# A helical minibinder against a nuclear transport factor 2 family protein

The starting design is a 66-residue, three-helix minibinder that lays its arginine-rich first helix across a nuclear transport factor 2 family protein from Pseudomonadota.

Target: MADNSGQAAAAAIREVVRDYVEGMVFADEKRLRRAFHPDCKVIGHYQGDLEWLGFEDFVAAVLAGGAAEEGSQATWEIQALDVTGDSAAVKVLDDYLDMRFTDYLSLLRTDAGWVIVNKLYYLHS

Starting design: DERDDRAMRYAARRLARRARRLIRNGGRSEEARRILREILRAMRNGESFDDVVRMLRDLIRRLRSQ

Predicted complex (target, then binder):
Amino acid sequence: MADNSGQAAAAAIREVVRDYVEGMVFADEKRLRRAFHPDCKVIGHYQGDLEWLGFEDFVAAVLAGGAAEEGSQATWEIQALDVTGDSAAVKVLDDYLDMRFTDYLSLLRTDAGWVIVNKLYYLHS
Amino acid sequence: DERDDRAMRYAARRLARRARRLIRNGGRSEEARRILREILRAMRNGESFDDVVRMLRDLIRRLRSQ
């Protein structure tokens, strides 16, 4: 029989990922702050340059970029989700500002719920 | 050296890429290309990233309203 606590963790993590992607696409600060640990880093290469942002810089940048138009839908798909105890890794394919990214997310379970503690991304051509 | 400068630069770079792709894919007028070039020149010449972000968002809005 499948582990009920593992199924509950996966469901909770999927909701955290939804808060992240939809929060980013629709510039929803509350959803972003719910999804992320405040010490989270956002890391990746952008057009040949290393980016290494703290969470507050990431939120400010998302808000500055603006929300998708009303009626839009966020496009995203979890490609892998692996939970071990209070740690998890997620691979997500998502679209943002008409660009396609693969995100590797690290998550921890806290007293307040699961939160993303690191985002490592790859920008697809 | 401020957090806001990093955030605005991050946003400007992504919006510039989006604008460039919208122009390339949409077959837009030379006017749209000129406007983007002017914005990118302003950014290189030290205009505030806040102003650059505003100009790019305005351009993208116009490109999408077609």

Binder A7, M8 and Y10 rest against the target helix carrying D57, A61 and A64, while binder R6, R13, R14 and R18 form salt bridges with acidic target residues. The binder's third helix adds contacts through R57 and R64.

All structures and binding outcomes here are computed, not measured. Each trial makes substitutions in the current lead, the best binder design so far.

## Trial 1: Y10F+R14K

In helix 1, Y10 lies against target E51, L53 and A61, while R14 touches target Y46 and M99, pairs with E51 and hydrogen-bonds to Y121. The variant's predicted engagement with the target fades sharply. No reliable placement emerges, perhaps because the tyrosine hydroxyl matters or because lysine cannot reproduce arginine's several simultaneous interactions.

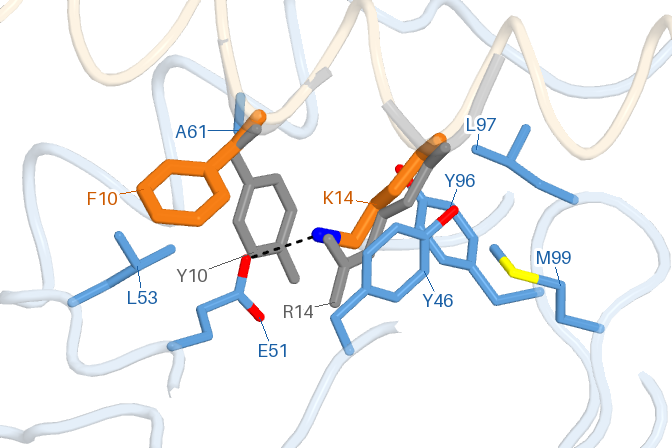
Y10F and R14K near target Y46, E51, L53 and M99, with old side chains gray, new ones orange and target residues blue. These views use one predicted model apiece and draw its polar contacts as dashes; the text counts only contacts that most of the models share.

## Trial 2: A7R+R57W

A7 sits against target D57, A60 and A61, while R57 hydrogen-bonds to the backbone of target A64 and touches G65. Carrying A7R+R57W, the design is predicted to bind more weakly than the current lead. Its position becomes uncertain. Arginine may crowd the alanine's site, and rigid tryptophan may miss the backbone bond.

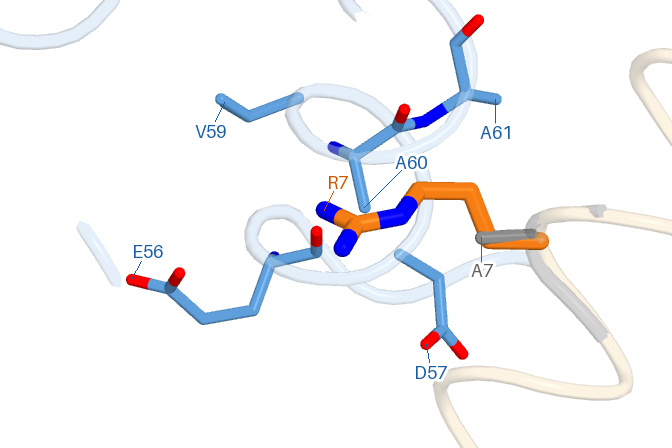
A7R overlaid on the earlier pose, near target D57, A60 and A61.

## Trial 3: M8V+R17H

On helix 1, M8 touches target A64, and R17 reaches target M99 and L123. This pair greatly weakens predicted affinity. With no dependable complex to inspect, one guess is that the shorter side chains fit less well, or that branched valine unsettles the helix.

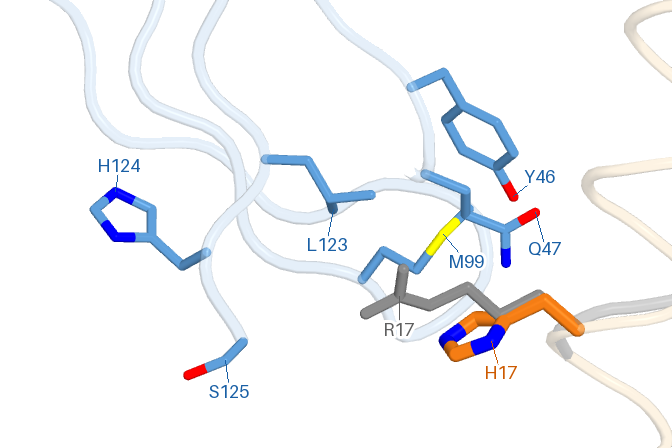
R17H overlaid on the earlier pose, near target Y46, M99 and L123.

## Trial 4: R21H+R57K

R21, in helix 1, only grazes target D98 and S125, while R57 holds the backbone of target A64. Per the model, R21H+R57K probably impairs recognition of the target. The binding mode is unresolved. Lysine keeps the charge but may lack the hydrogen-bond geometry, and mostly neutral histidine may lessen attraction to the acidic surface.

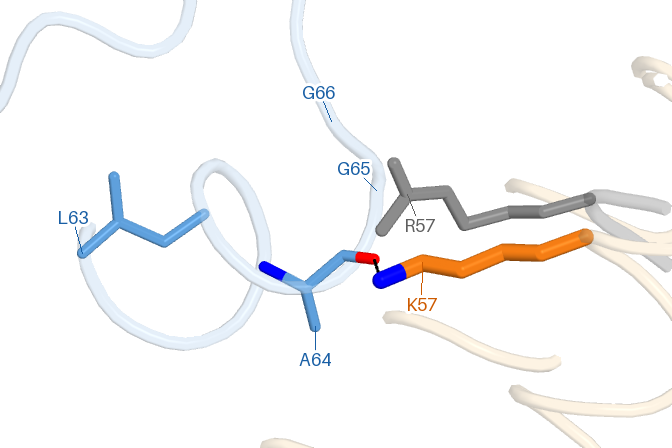
R57K beside target L63, A64, G65 and G66.

## Trial 5: R17N+R18Y

R17 contacts target M99 and L123, and its neighbour R18 lies on target L97 and D98, forming a salt bridge with the latter. The variant's predicted engagement intensifies greatly, and it becomes the current lead.

N17 keeps the contact with target M99, and Y18 covers L97 and D98 without the salt bridge. Binder Y10, R13 and L15 gain packing against target F58, D49 and G65, respectively. The aromatic ring may suit the target leucine and help the whole helix settle, though either substitution could be responsible.

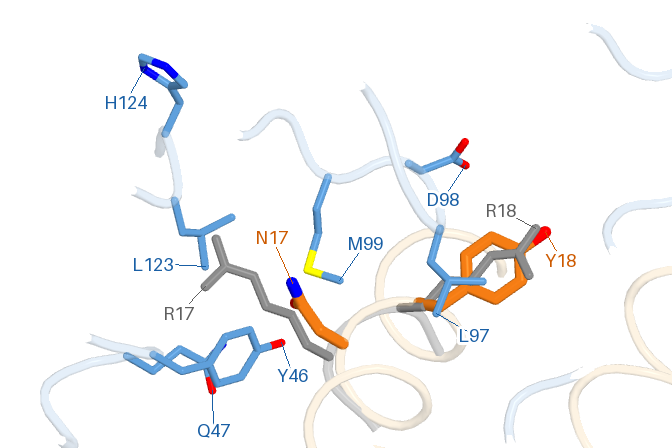
R17N and R18Y near target L97, D98, M99 and L123.

## Trial 6: R6A+A7V

At the start of helix 1, R6 pairs with target D57, and A7 touches target D57 and A61. With R6A+A7V, the design is expected to be a far weaker binder than the current lead. A6 makes no lasting contact. V7 reaches target D57, A60 and A61, but binder Y10, A11 and R64 lose packing on target F58, A61 and E69, suggesting that valine wedges the partners apart.

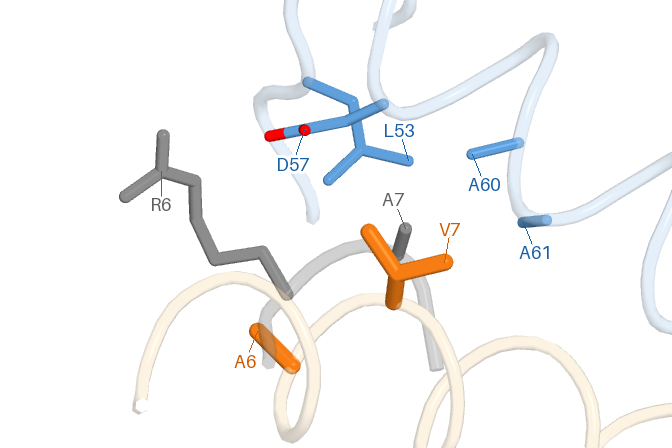
R6A and A7V near target L53, D57, A60 and A61.

## Trial 7: A7G+L15I

A7 rests on target D57 and A61, and L15, further along helix 1, meets target G65. These substitutions sharply weaken computed affinity. G7 only brushes the target, and although I15 still meets target G65, binder R57 no longer does. Glycine removes a packing methyl group, and both new residues favor helices less, which may loosen the fit.

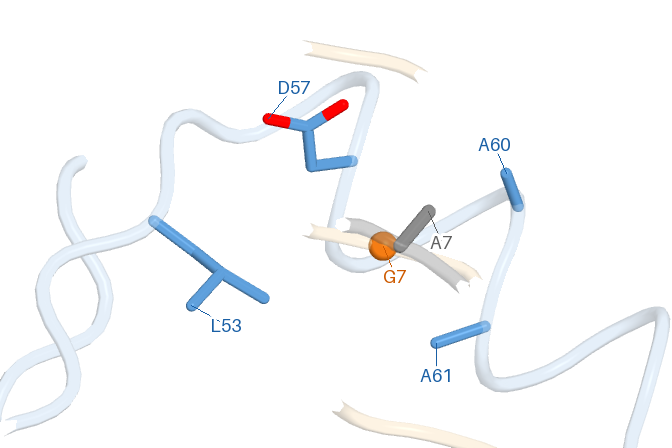
A7G near target L53, D57, A60 and A61.

## Trial 8: R13K+R20E

In helix 1, R13 packs and hydrogen-bonds with target Y46 and pairs with D49, while R20 skims target Q47. Per the model, R13K+R20E probably leaves recognition intact, and the current lead stays. K13 retains the salt bridge, the backbone hydrogen bond and the packing on target Y46, which may explain the tolerance. E20 has no stable partner, and binder R21 loses its contact with target D98.

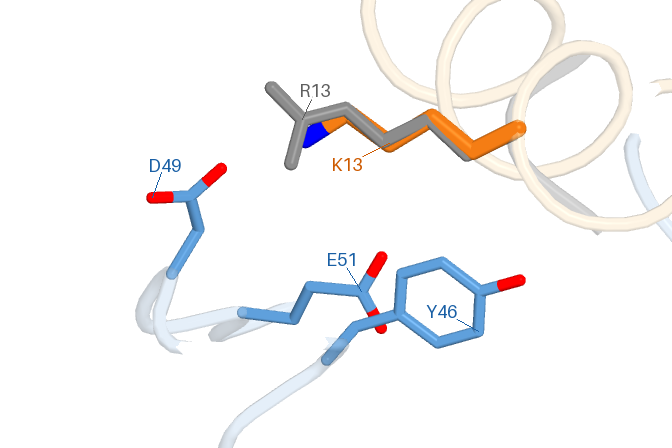
R13K beside target Y46, D49 and E51.

## Trial 9: R6P+N25K

R6 forms a salt bridge with target D57, while N25, late in helix 1, has no regular contact. Modelled engagement likely intensifies, making this variant the current lead. K25 pairs with target D98, whereas P6 only grazes target L53 and D57, and binder D5 ends up near the like-charged D57. The new salt bridge may outweigh these costs, and proline is often tolerated at the start of a helix.

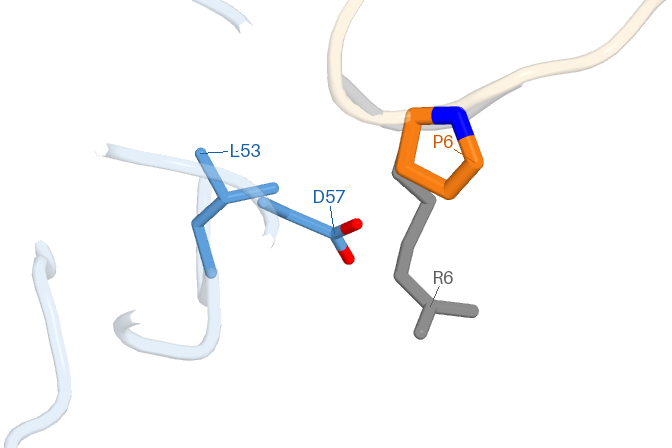
R6P near target L53 and D57.

## Trial 10: Y18M+R57V

Y18 covers target L97 and D98, and R57 engages target A64 and G65. Carrying Y18M+R57V, the design is predicted to bind far more weakly than the current lead. It cannot be placed with confidence. Valine's side chain cannot donate a hydrogen bond and methionine has no ring, so two separate anchors may suffer.

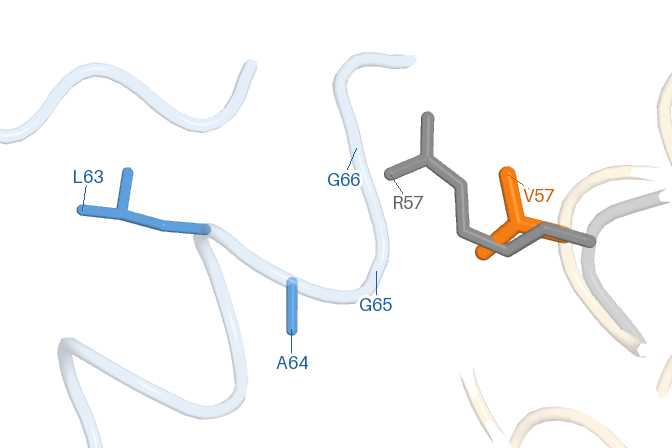
R57V beside target L63, A64, G65 and G66.

## Trial 11: R21F+R57K

R21 now leans on target D98, and R57 bonds to the backbone of target A64. The combination greatly weakens expected affinity. No trustworthy arrangement results. Phenylalanine is plausibly a poor neighbour for aspartate, and lysine may again be an inadequate stand-in at position 57.

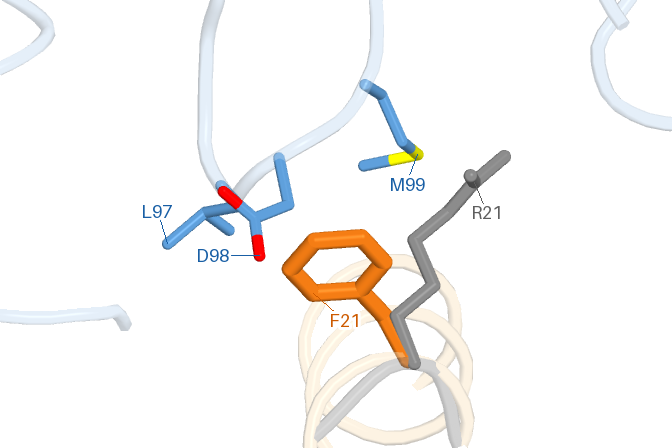
R21F overlaid on the earlier pose, near target L97, D98 and M99.

## Trial 12: R13I+Y18D

R13 engages target Y46 and D49, while Y18 lies over target L97 and D98. Per the model, R13I+Y18D probably impairs recognition severely. The new contacts are uncertain, but isoleucine cannot form a salt bridge, and D18 would likely be repelled by target D98.

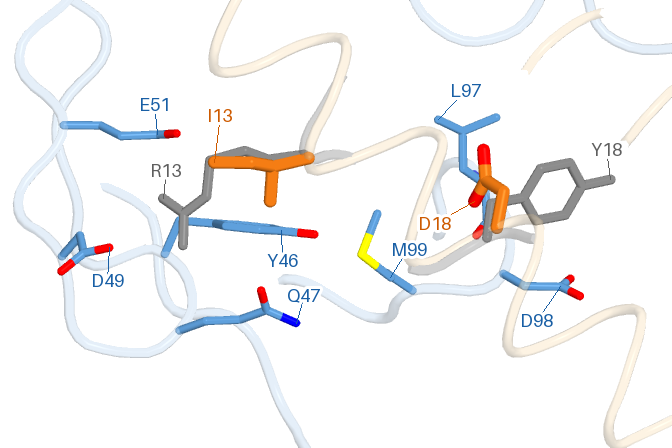
R13I and Y18D overlaid on the earlier pose, near target Y46, D49, L97 and D98.

## Trial 13: G26R+R28A

Neither G26, at the end of helix 1, nor R28, in the following loop, touches the target consistently. The variant's computed engagement strengthens, and it becomes the current lead. R26 forms a salt bridge with target E69, while A28 remains unengaged. The added charge pair is the likelier cause, though the two substitutions are not tested apart.

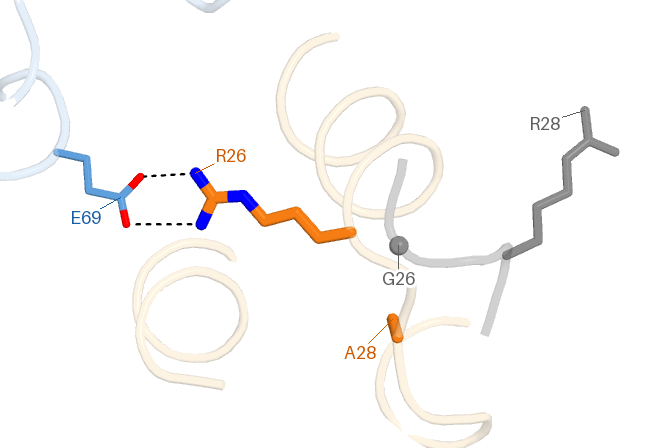
G26R and R28A with target E69.

## Trial 14: D4S+A32L

D4, in the opening loop, and A32, in helix 2, both lack persistent target contacts. With D4S+A32L, predicted binding is about the same as for the current lead, which is retained. Neither new residue engages the target, consistent with the lack of effect.

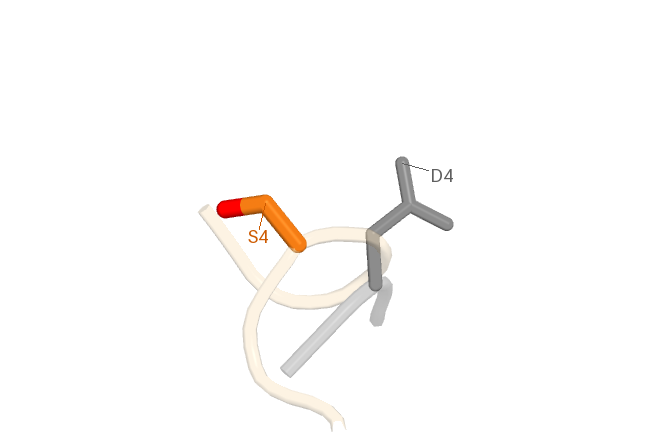
D4S, with no target residue close enough to be drawn.

## Trial 15: R21H+I35T

R21 rests on target D98, and I35, in helix 2, has no lasting target contact. The pair weakens predicted affinity. H21 still touches target D98 and T35 stays off the interface, but binder K25 loses its salt bridge to D98. Reduced positive charge, or a polar threonine disturbing the binder's fold, could be responsible.

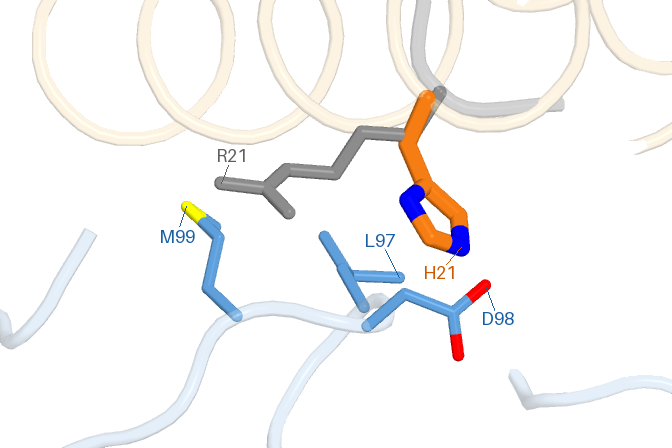
R21H near target L97, D98 and M99.

## Trial 16: D4S+R21H

D4 has no steady partner, while R21 lies against target D98. Per the model, D4S+R21H probably impairs recognition. S4 remains free, and H21 only skims target L97, D98 and M99. Because D4S is part of a neutral pair in trial 14, the loss of arginine is the likelier cause.

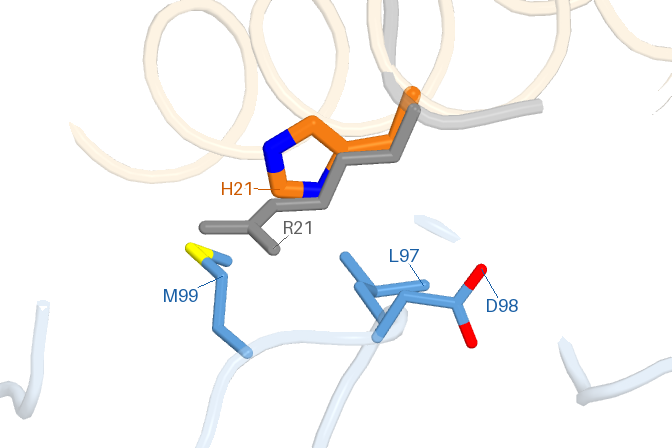
R21H beside target L97, D98 and M99.

## Trial 17: R21H+M43F

R21 contacts target D98, whereas M43, in helix 2, is off the interface. The variant's predicted engagement fades sharply. It has no reliable binding mode, so contacts cannot explain the larger drop. Phenylalanine might disturb packing between the binder's helices, adding to any cost of histidine.

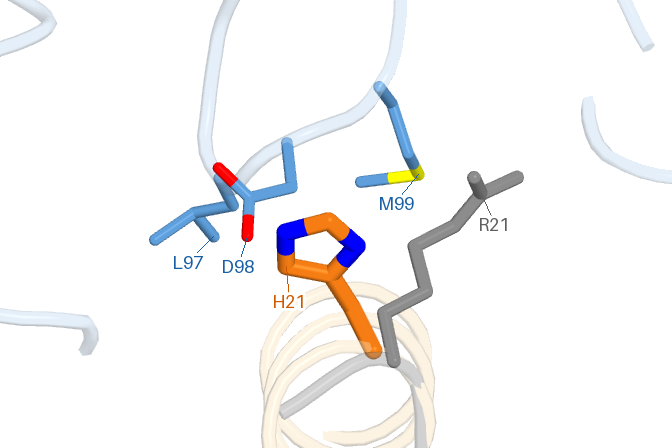
R21H overlaid on the earlier pose, near target L97, D98 and M99.

## Trial 18: Y18V+L22N

Y18 spans target L97 and D98, and L22, one turn along, brushes D98. Carrying Y18V+L22N, the design is expected to bind far more weakly than the current lead. V18 reaches only target L97, while N22 grazes D98. The salt bridges from binder K25 and R26 both disappear, suggesting that the large ring may help position this end of the helix.

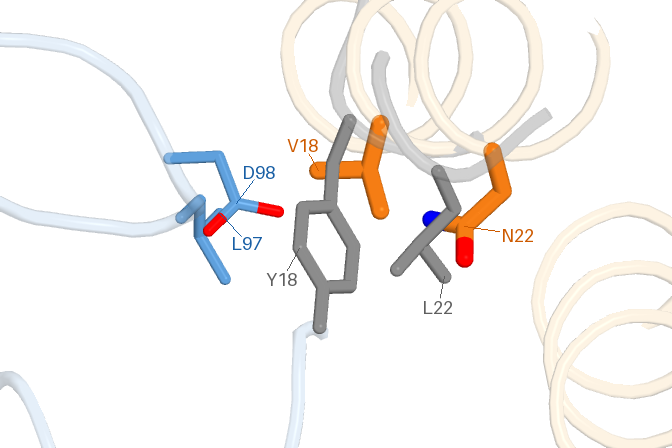
Y18V and L22N near target L97 and D98.

## The final design and what the target wants

The best design is the lead from trial 13, carrying R6P+R17N+R18Y+N25K+G26R+R28A. It is predicted to bind far better than the starting design, with a confidently modelled interface.

Final design: DERDDPAMRYAARRLANYARRLIRKRGASEEARRILREILRAMRNGESFDDVVRMLRDLIRRLRSQ

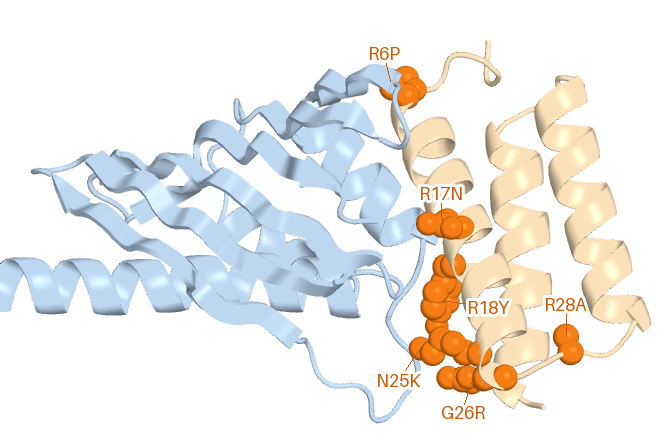
The final complex, with the target pale blue, the binder pale orange and side chains that differ from the start as orange spheres.

The predictions favor a helix that combines close packing with positive charges. Small binder residues A7 and A11 fit against the target helix around A61, and binder M8 and L15 meet target A64 and G65. Tyrosines suit binder position 10, against target L53 and F58, and position 18, against target L97 and D98, alongside binder N17 on target M99.

Around this packing, the predictions favor basic side chains that reach the target's acids: binder R9 and R13 for D49, R14 for E51, R21 and K25 for D98, and R26 for E69. Lysine appears acceptable at position 13. From helix 3, R57 and R64 hydrogen-bond to the target backbone at A64 and A67.

Since substitutions come in pairs, single-position preferences remain inferences. With that caution, the predictions argue against enlarging or shrinking binder A7, replacing R14, R21 or R57, and putting a small, acidic or otherwise nonaromatic side chain in place of Y18.